# Side-chain changes in a minibinder against the Spo0A C-terminal domain

The target is a sporulation initiation factor Spo0A C-terminal domain-containing protein from Lachnospiraceae: MHNETGKKVEQMVSHMMLDMGVPAHLKGYRYVRSAVLIAEEDMKVVGSVTKLLYPEIAKQYNTTDCKVERAIRNAIEISWERGNKETFERLFGYCVKSGQGRPTNSEYIAAIADTIRIQMSCS

The starting design is an 84-residue helical minibinder: MRKEVLDLKKRLDDKMKEIYEESPDLYKEVMKELEKESGVSLKQAIAGILADPGESDDERIAMLRAELLRLKRMAKIVKKRMAQ

Here is the predicted structure of the unmutated complex.
């Protein structure tokens, strides 16, 4: 990734994740951030998170795909409960108040990654 | 291990017992849906959080709180679904 472009994408991802209420001090924060960065470059990974995405993140952080999934799931659970509801309405068309279930890990990651891809294509 | 970690573990256990005592069928369906969502049973998820030697107690507290939120959310969804 280009150094300047990569820094812009990383800043956009971090801004969105903080707005969405992902707790920045948890391992799940860095795993979601890495997942979005990977998906932004190759959206196919969100179609097979257990075979493609989690193992790649697990290698990056010297951990297991099971621990990656758990940390991501827990971070998203907190995000869904605490995050900016207007942001969730924009991304998913609903929020925690709707009484629907929360998005899956892959849907959550894909929505952020797709938003970044669209924003980068408009600049 | 901090007392808050043990308290959250107890709260998770108490909530699972509460769901089972309300309806064994509800409990069965909730546990099935949680396992479908995460790929592991809720009990395995809790055990993994508690047993990981590389986890700080702050991380354990946050993860157990998230599992409790998840359990409560799923119980509401499944109970509403079964009532319809």
């Amino acid at each position: 990734m280009h150094n300047e472009t990569g820094k812009k994408v990383e800043q956009m991802v971090s801004h969105m994740m903080l707005d969405m209420g992902v707790p920045a001090h948890l391992k799940g924060y860095r795993y979601v951030r890495s997942a979005v960065l990977i998906a932004e470059e190759d959206m196919k990974v969100v179609g097979s998170v257990t075979k493609l995405l989690y193992p790649e993140i697990a290698k990056q952080y010297n951990t297991t795909d099971c621990k990656v999934e758990r940390a991501i799931r827990n971070a998203i659970e907190i995000s869904w409960e605490r995050g900016n509801k207007e942001t969730f309405e924009r991304l998913f068309g609903y929020c925690v108040k709707s009484g629907q279930g929360r998005p899956t890990n892959s849907e959550y990651i894909a929505a952020i990654a797709d938003t970044i891809r669209i924003q980068m294509s408009c600049s | 291990m901090r007392k808050e970690v043990l308290d959250l573990k107890k709260r998770l256990d108490d909530k699972m017992k509460e769901i089972y005592e309300e309806s064994p069928d509800l409990y069965k369906e909730v546990m099935k849906e949680l396992e479908k969502e995460s790929g592991v049973s809720l009990k395995q998820a809790i055990a993994g959080i508690l047993a990981d030697p590389g986890e700080s107690d702050d991380e354990r507290i946050a993860m157990l709180r998230a599992e409790l939120l998840r359990l409560k959310r799923m119980a509401k969804i499944v109970k509403k679904r079964m009532a319809q």

The site centres on a helical stretch of the target that runs from basic Lys67, Arg70 and Arg73, through Asn74, to Glu77, Ile78 and Glu81. Target Leu26, Lys27 and Arg102 border it. The binder meets this surface mainly with helix 4, joined by the preceding loop and helices 2 and 3. Both chains have an Arg70 and an Arg73.

All structures and effects on binding described here come from computation, not experiment. Each variant is built on and compared with the working design, the best sequence up to that point.

## The binder loop and its flanking helices

The first variant combines I49L and D52N. Binder Ile49, in helix 3, rests against target Arg70, while loop residue Asp52 forms salt bridges with target Lys67 and Arg70. Computed binding goes down sharply, and no reliable model of the complex emerges. Removing a negative charge beside two basic residues is a plausible cause, although the leucine may contribute.

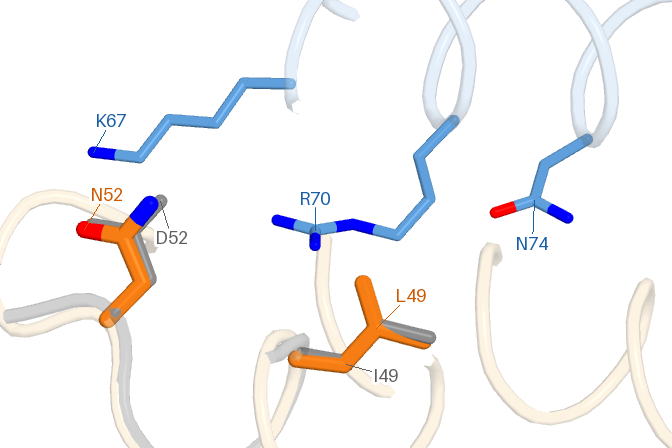
D52N and I49L, overlaid on the earlier pose, near target Lys67, Arg70 and Asn74, with old side chains gray, new ones orange and target residues blue. These views use one predicted model apiece and draw its polar contacts as dashes; only those that persist from model to model count as bonds in the text.

M31L alters a helix 2 residue with no persistent target contact, and A62V enlarges a helix 4 alanine lying against target Leu26. The pair is predicted to destabilize the complex. The binder's placement becomes uncertain, so crowding by the branched valine, which also suits helices less well, remains a conjecture.

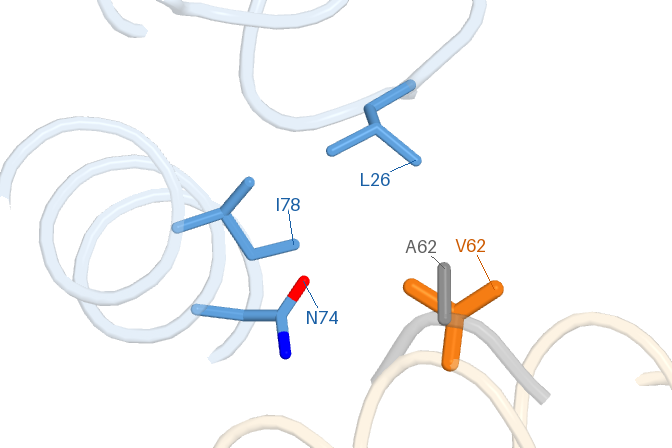
A62V beside target Leu26, Asn74 and Ile78.

G54D replaces a loop glycine that grazes target Lys27, and R65E reverses a helix 4 charge that has no steady partner. Computed binding goes up, making this the working design. Binder Asp54 pairs with target Lys67 and binder Glu65 with target Arg82, while binder Met63 leaves target Arg70. Either new salt bridge could contribute to the gain.

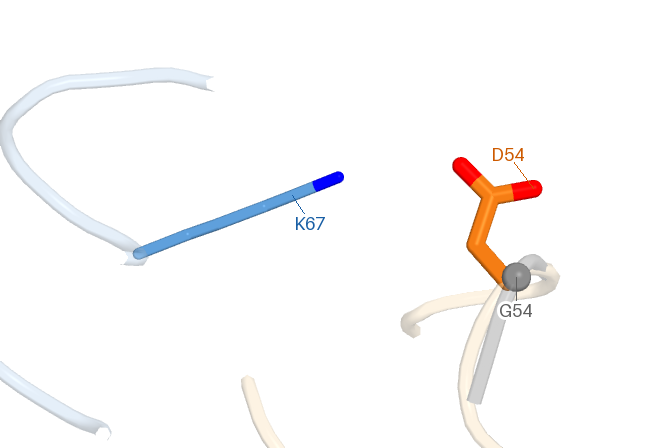
G54D with target Lys67.

S38D changes a helix 2 serine touching target Arg73, and G48E a helix 3 glycine whose backbone hydrogen-bonds to target Arg70. Computed binding stays about level, and the variant is not kept. Both acids form salt bridges with target Arg70, and Asp38 also with target Arg73. These gains may be offset by Asp38's proximity to target Glu69 and by binder Ile49 and Asp52 losing target Arg70.

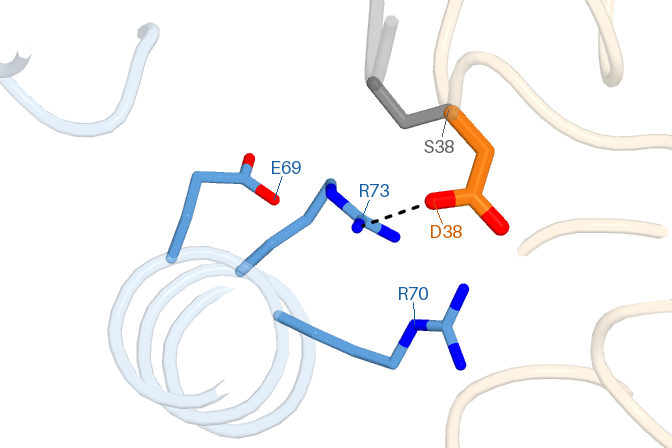
S38D among target Glu69, Arg70 and Arg73.

E55W and E67T remove two binder acids: Glu55, in the loop, pairs with target Lys27, and Glu67, in helix 4, pairs with target Arg73 and hydrogen-bonds to target Asn74. The changes are predicted to destabilize the complex severely. No dependable arrangement is found, perhaps because neither replacement can balance a positive charge.

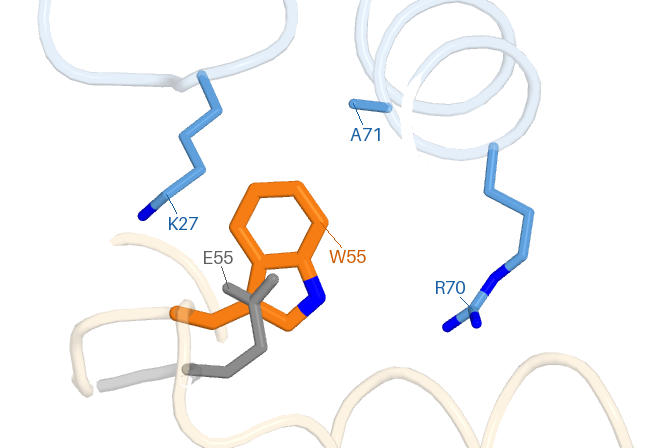
E55W near target Lys27, Arg70 and Ala71.

I49N makes the isoleucine against target Arg70 polar, while D54E lengthens the acid paired with target Lys67. This variant is predicted to stabilize the complex and becomes the working design. Binder Asn49 only brushes target Arg70, and Glu54 has no lasting partner. Binder Asp52 also loses target Arg70, and binder Glu67 its hydrogen bond to target Asn74. The contacts do not explain the improvement.

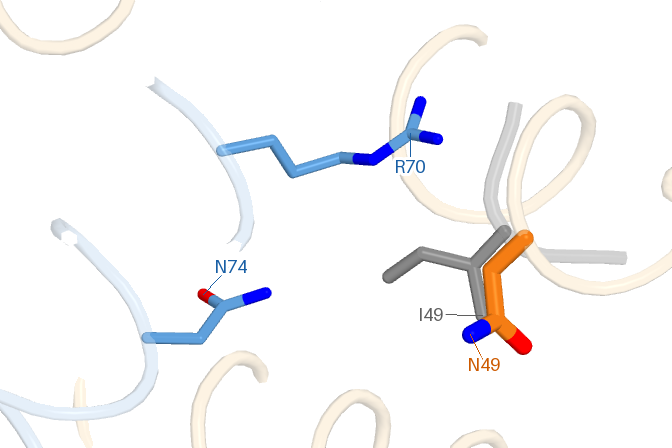
I49N beside target Arg70 and Asn74.

## Helices 3 and 4 along the target helix

R73M and I77A both lie in helix 4. Binder Arg73 forms a salt bridge with target Glu77 and lies against target Arg102, while binder Ile77 skims the target loop from Gly99 to Gly101. Computed binding falls steeply, leaving the bound geometry unresolved. The missing positive charge may be responsible, but its effect cannot be separated from that of the shortened Ile77.

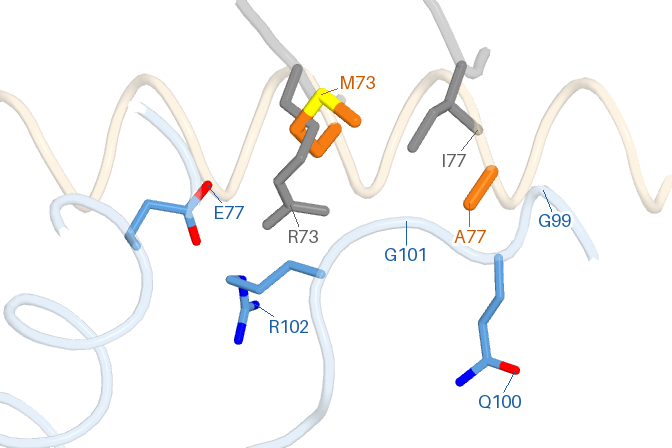
R73M and I77A with target Glu77 and Gly99 through Arg102.

A66E puts an acid where the binder's alanine fits against target Asn74 and Ile78, and R73K substitutes lysine for the arginine paired with target Glu77. Computed binding goes down. The binder sits differently, its Glu66 reaching target Arg70 and Asn74 and its Lys73 scarcely meeting target Glu77. Position 66 may lack room for glutamate in the earlier arrangement, or lysine may lack arginine's reach.

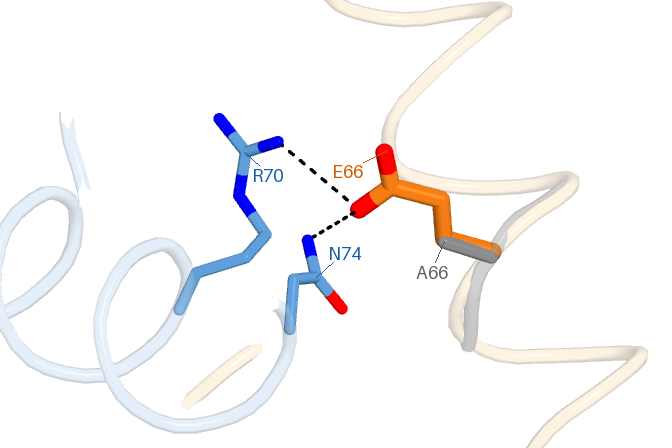
A66E near target Arg70 and Asn74, with the old binder overlaid on the new pose.

L69Y enlarges a leucine touching target Glu81, and R70E reverses a binder arginine that lies against target Glu77, close to target Arg73. A large destabilization is predicted. Binder Tyr69 contacts target Glu77 and Glu81, binder Glu70 pairs with target Arg102, and binder Glu67 gains target Arg70 and Asn74. However, Glu70 also sits against the target's acidic Glu77, and that repulsion may outweigh the additions.

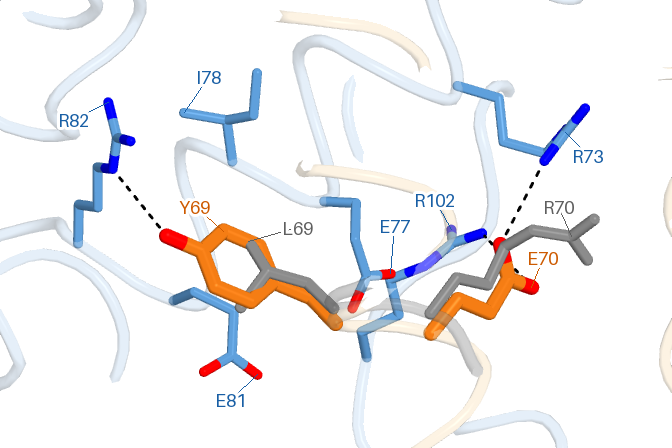
L69Y and R70E with target Arg73, Glu77, Glu81 and Arg102.

G48E returns, now with N49I, which restores the starting isoleucine. Both outgoing residues make only glancing contact with target Arg70. The combination is predicted to stabilize the complex and is carried forward. Binder Glu48 lies along target Arg70 and forms a salt bridge with it, whereas Ile49 remains marginal. The glutamate is thus the likelier contributor, though it is never tested alone.

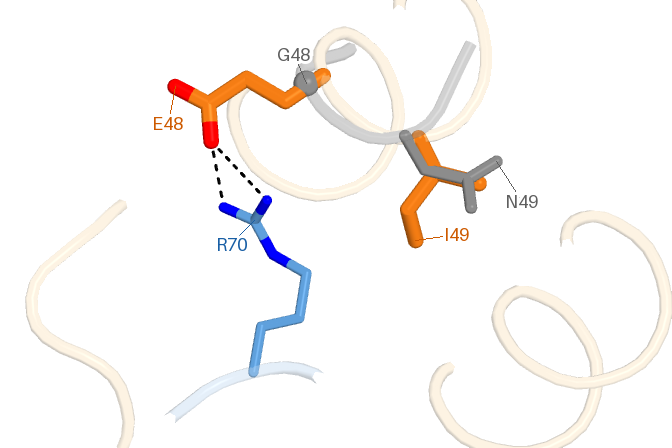
G48E and N49I beside target Arg70.

L69R replaces the leucine now resting on target Ile78 and Glu81, and R70D the arginine against target Glu77. Computed binding drops a long way. Binder Arg69 pairs with target Glu77 and binder Asp70 with target Arg102, but binder Glu59 loses its hydrogen bond to the backbone of target Lys27. An acid again adjoins target Glu77, which may compound the loss of leucine's nonpolar packing.

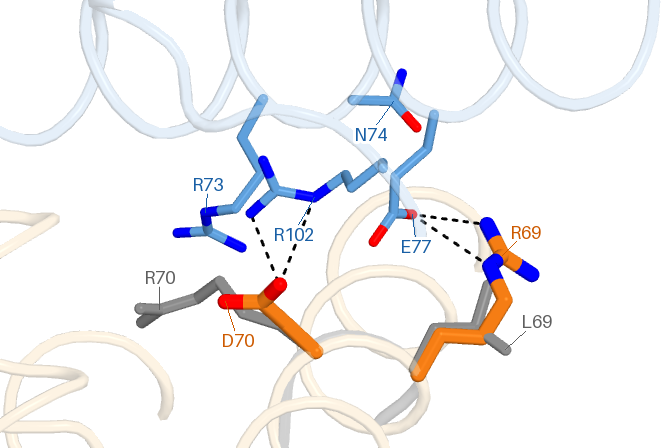
L69R and R70D near target Arg73, Glu77 and Arg102, with the old binder overlaid on the new pose.

## Around target Lys27, Arg70 and Arg73

E55Q neutralizes the binder's partner for target Lys27, while E67Y makes its partner for target Arg73 aromatic. Together they are predicted to destabilize the complex greatly, and the binder cannot be placed with confidence. Glutamine nearly preserves glutamate's shape, which points to lost charge at either position or to the tyrosine's bulk.

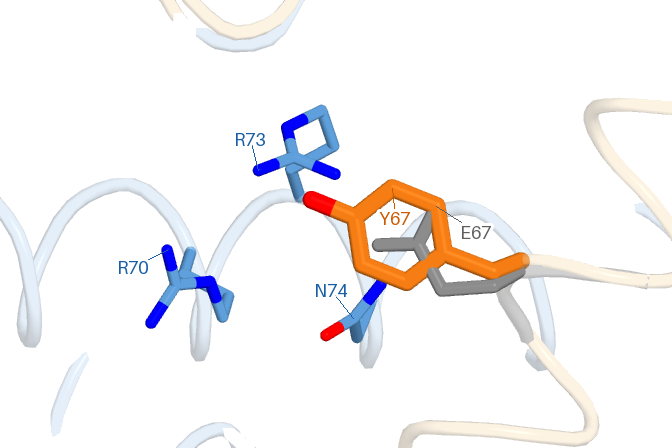
E67Y, overlaid on the earlier pose, with target Arg70, Arg73 and Asn74.

S38D revisits the serine against target Arg73, alongside A45W at a helix 3 alanine that just reaches target Arg70. Computed binding goes down heavily. Binder Asp38 pairs with target Arg73 as binder Glu67 loses that bridge. Likewise, Trp45 settles against target Arg70 as binder Glu48 and Met63 lose their packing there. The new side chains appear to compete with existing partners.

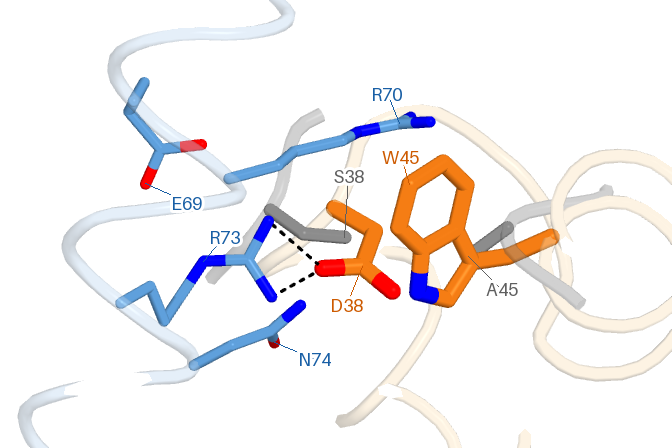
S38D and A45W among target Glu69, Arg70, Arg73 and Asn74.

A62E changes the alanine on target Leu26, and R70W the arginine on target Glu77. Predicted stability is essentially unchanged, so the working design stands. Binder Glu62 retains target Leu26 and hydrogen-bonds to target His25, while Trp70 spans target Arg73 and Glu77. Losses elsewhere, including binder Glu59's hydrogen bond to target Lys27, may cancel these gains.

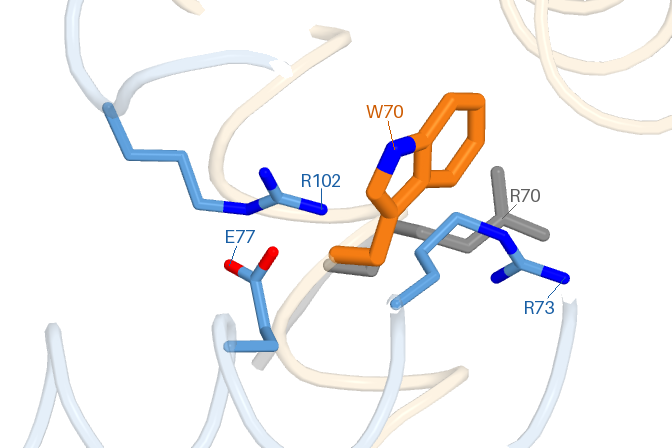
R70W with target Arg73, Glu77 and Arg102.

E55Y and E67Y place tyrosines where binder glutamates pair with target Lys27 and Arg73. The predicted result is a much less stable complex, with no trustworthy bound structure. Aromatic rings can associate with cations, but here they seem unable to replace both salt bridges.

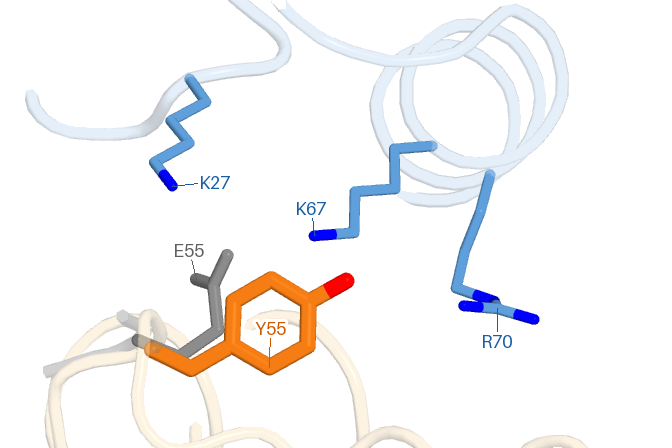
E55Y, overlaid on the earlier pose, near target Lys27, Lys67 and Arg70.

I49W enlarges the isoleucine grazing target Arg70, and R70D again replaces the arginine beside target Glu77. Computed binding declines sharply. Binder Trp49 finds no steady contact, and binder Glu48 loses its hold on target Arg70. Asp70 bridges target Arg73 and Arg102 yet still adjoins target Glu77. Every variant with an acid at binder position 70 fares poorly, which supports repulsion as a shared cause.

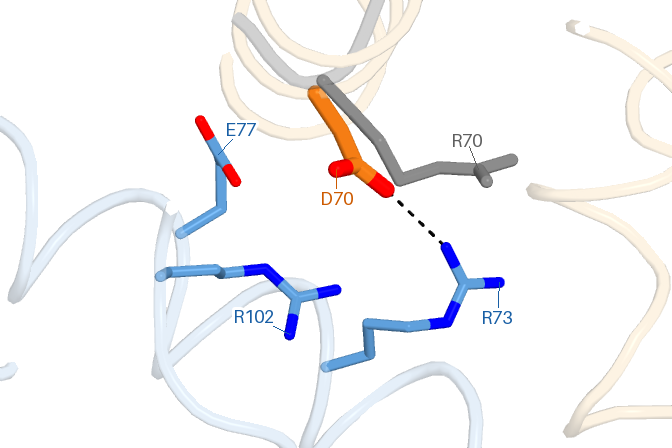
R70D with target Arg73, Glu77 and Arg102.

E55Y and E67R exchange the acids paired with target Lys27 and Arg73 for an aromatic and a basic residue. This variant is predicted to destabilize the complex strongly. The binder shifts, its Tyr55 makes only faint contacts, and its Asp52 loses target Lys67. Binder Arg67 engages target Asn74 and Glu77 but lies near target Arg73, where repulsion probably replaces the former attraction.

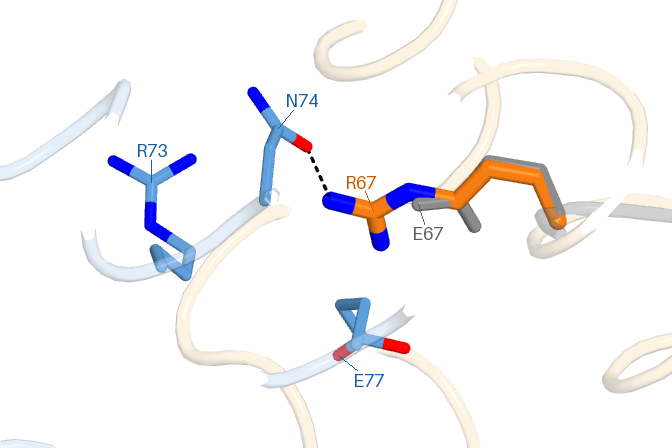
E67R near target Arg73, Asn74 and Glu77, with the old binder overlaid on the new pose.

## The interface as a whole

The best design carries G48E, G54E and R65E, and its computed binding is far above that of the start: MRKEVLDLKKRLDDKMKEIYEESPDLYKEVMKELEKESGVSLKQAIAEILADPEESDDERIAMLEAELLRLKRMAKIVKKRMAQ

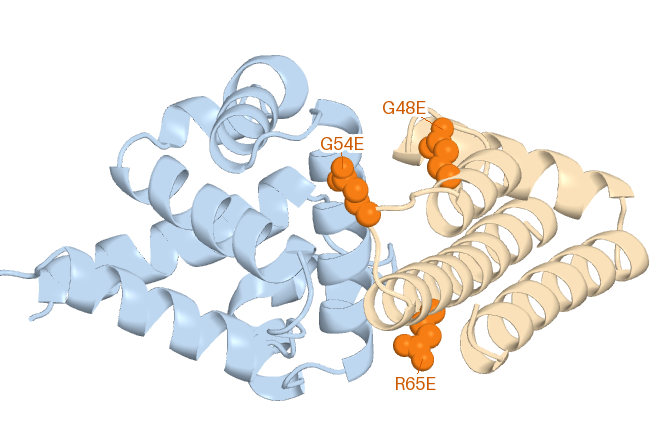
The final complex, with the target pale blue, the binder pale orange and side chains that differ from the start as orange spheres.

The predictions favor a binder that meets the target's basic residues with acids: Glu48 for target Arg70, Asp52 for target Lys67, Glu55 for target Lys27, Glu65 for target Arg82 and Glu67 for target Arg73. At target Glu77 the preference reverses, and binder Arg73 supplies the positive charge. Helix 4 provides close packing, with Glu59 and Ala62 on target Leu26, Met63 on target Arg70, a small Ala66 on target Asn74 and Ile78, and a nonpolar Leu69 on target Ile78 and Glu81.

Because the changes come in pairs, individual preferences remain inferences. With that limit, the predictions favor arginine at binder position 70, tolerate tryptophan there alongside Glu62, and disfavor an acid. They also argue against replacing binder Glu55 and Glu67 together, neutralizing binder Asp52 or Arg73, and introducing bulky helix 3 residues that may disturb the existing partners of target Arg70.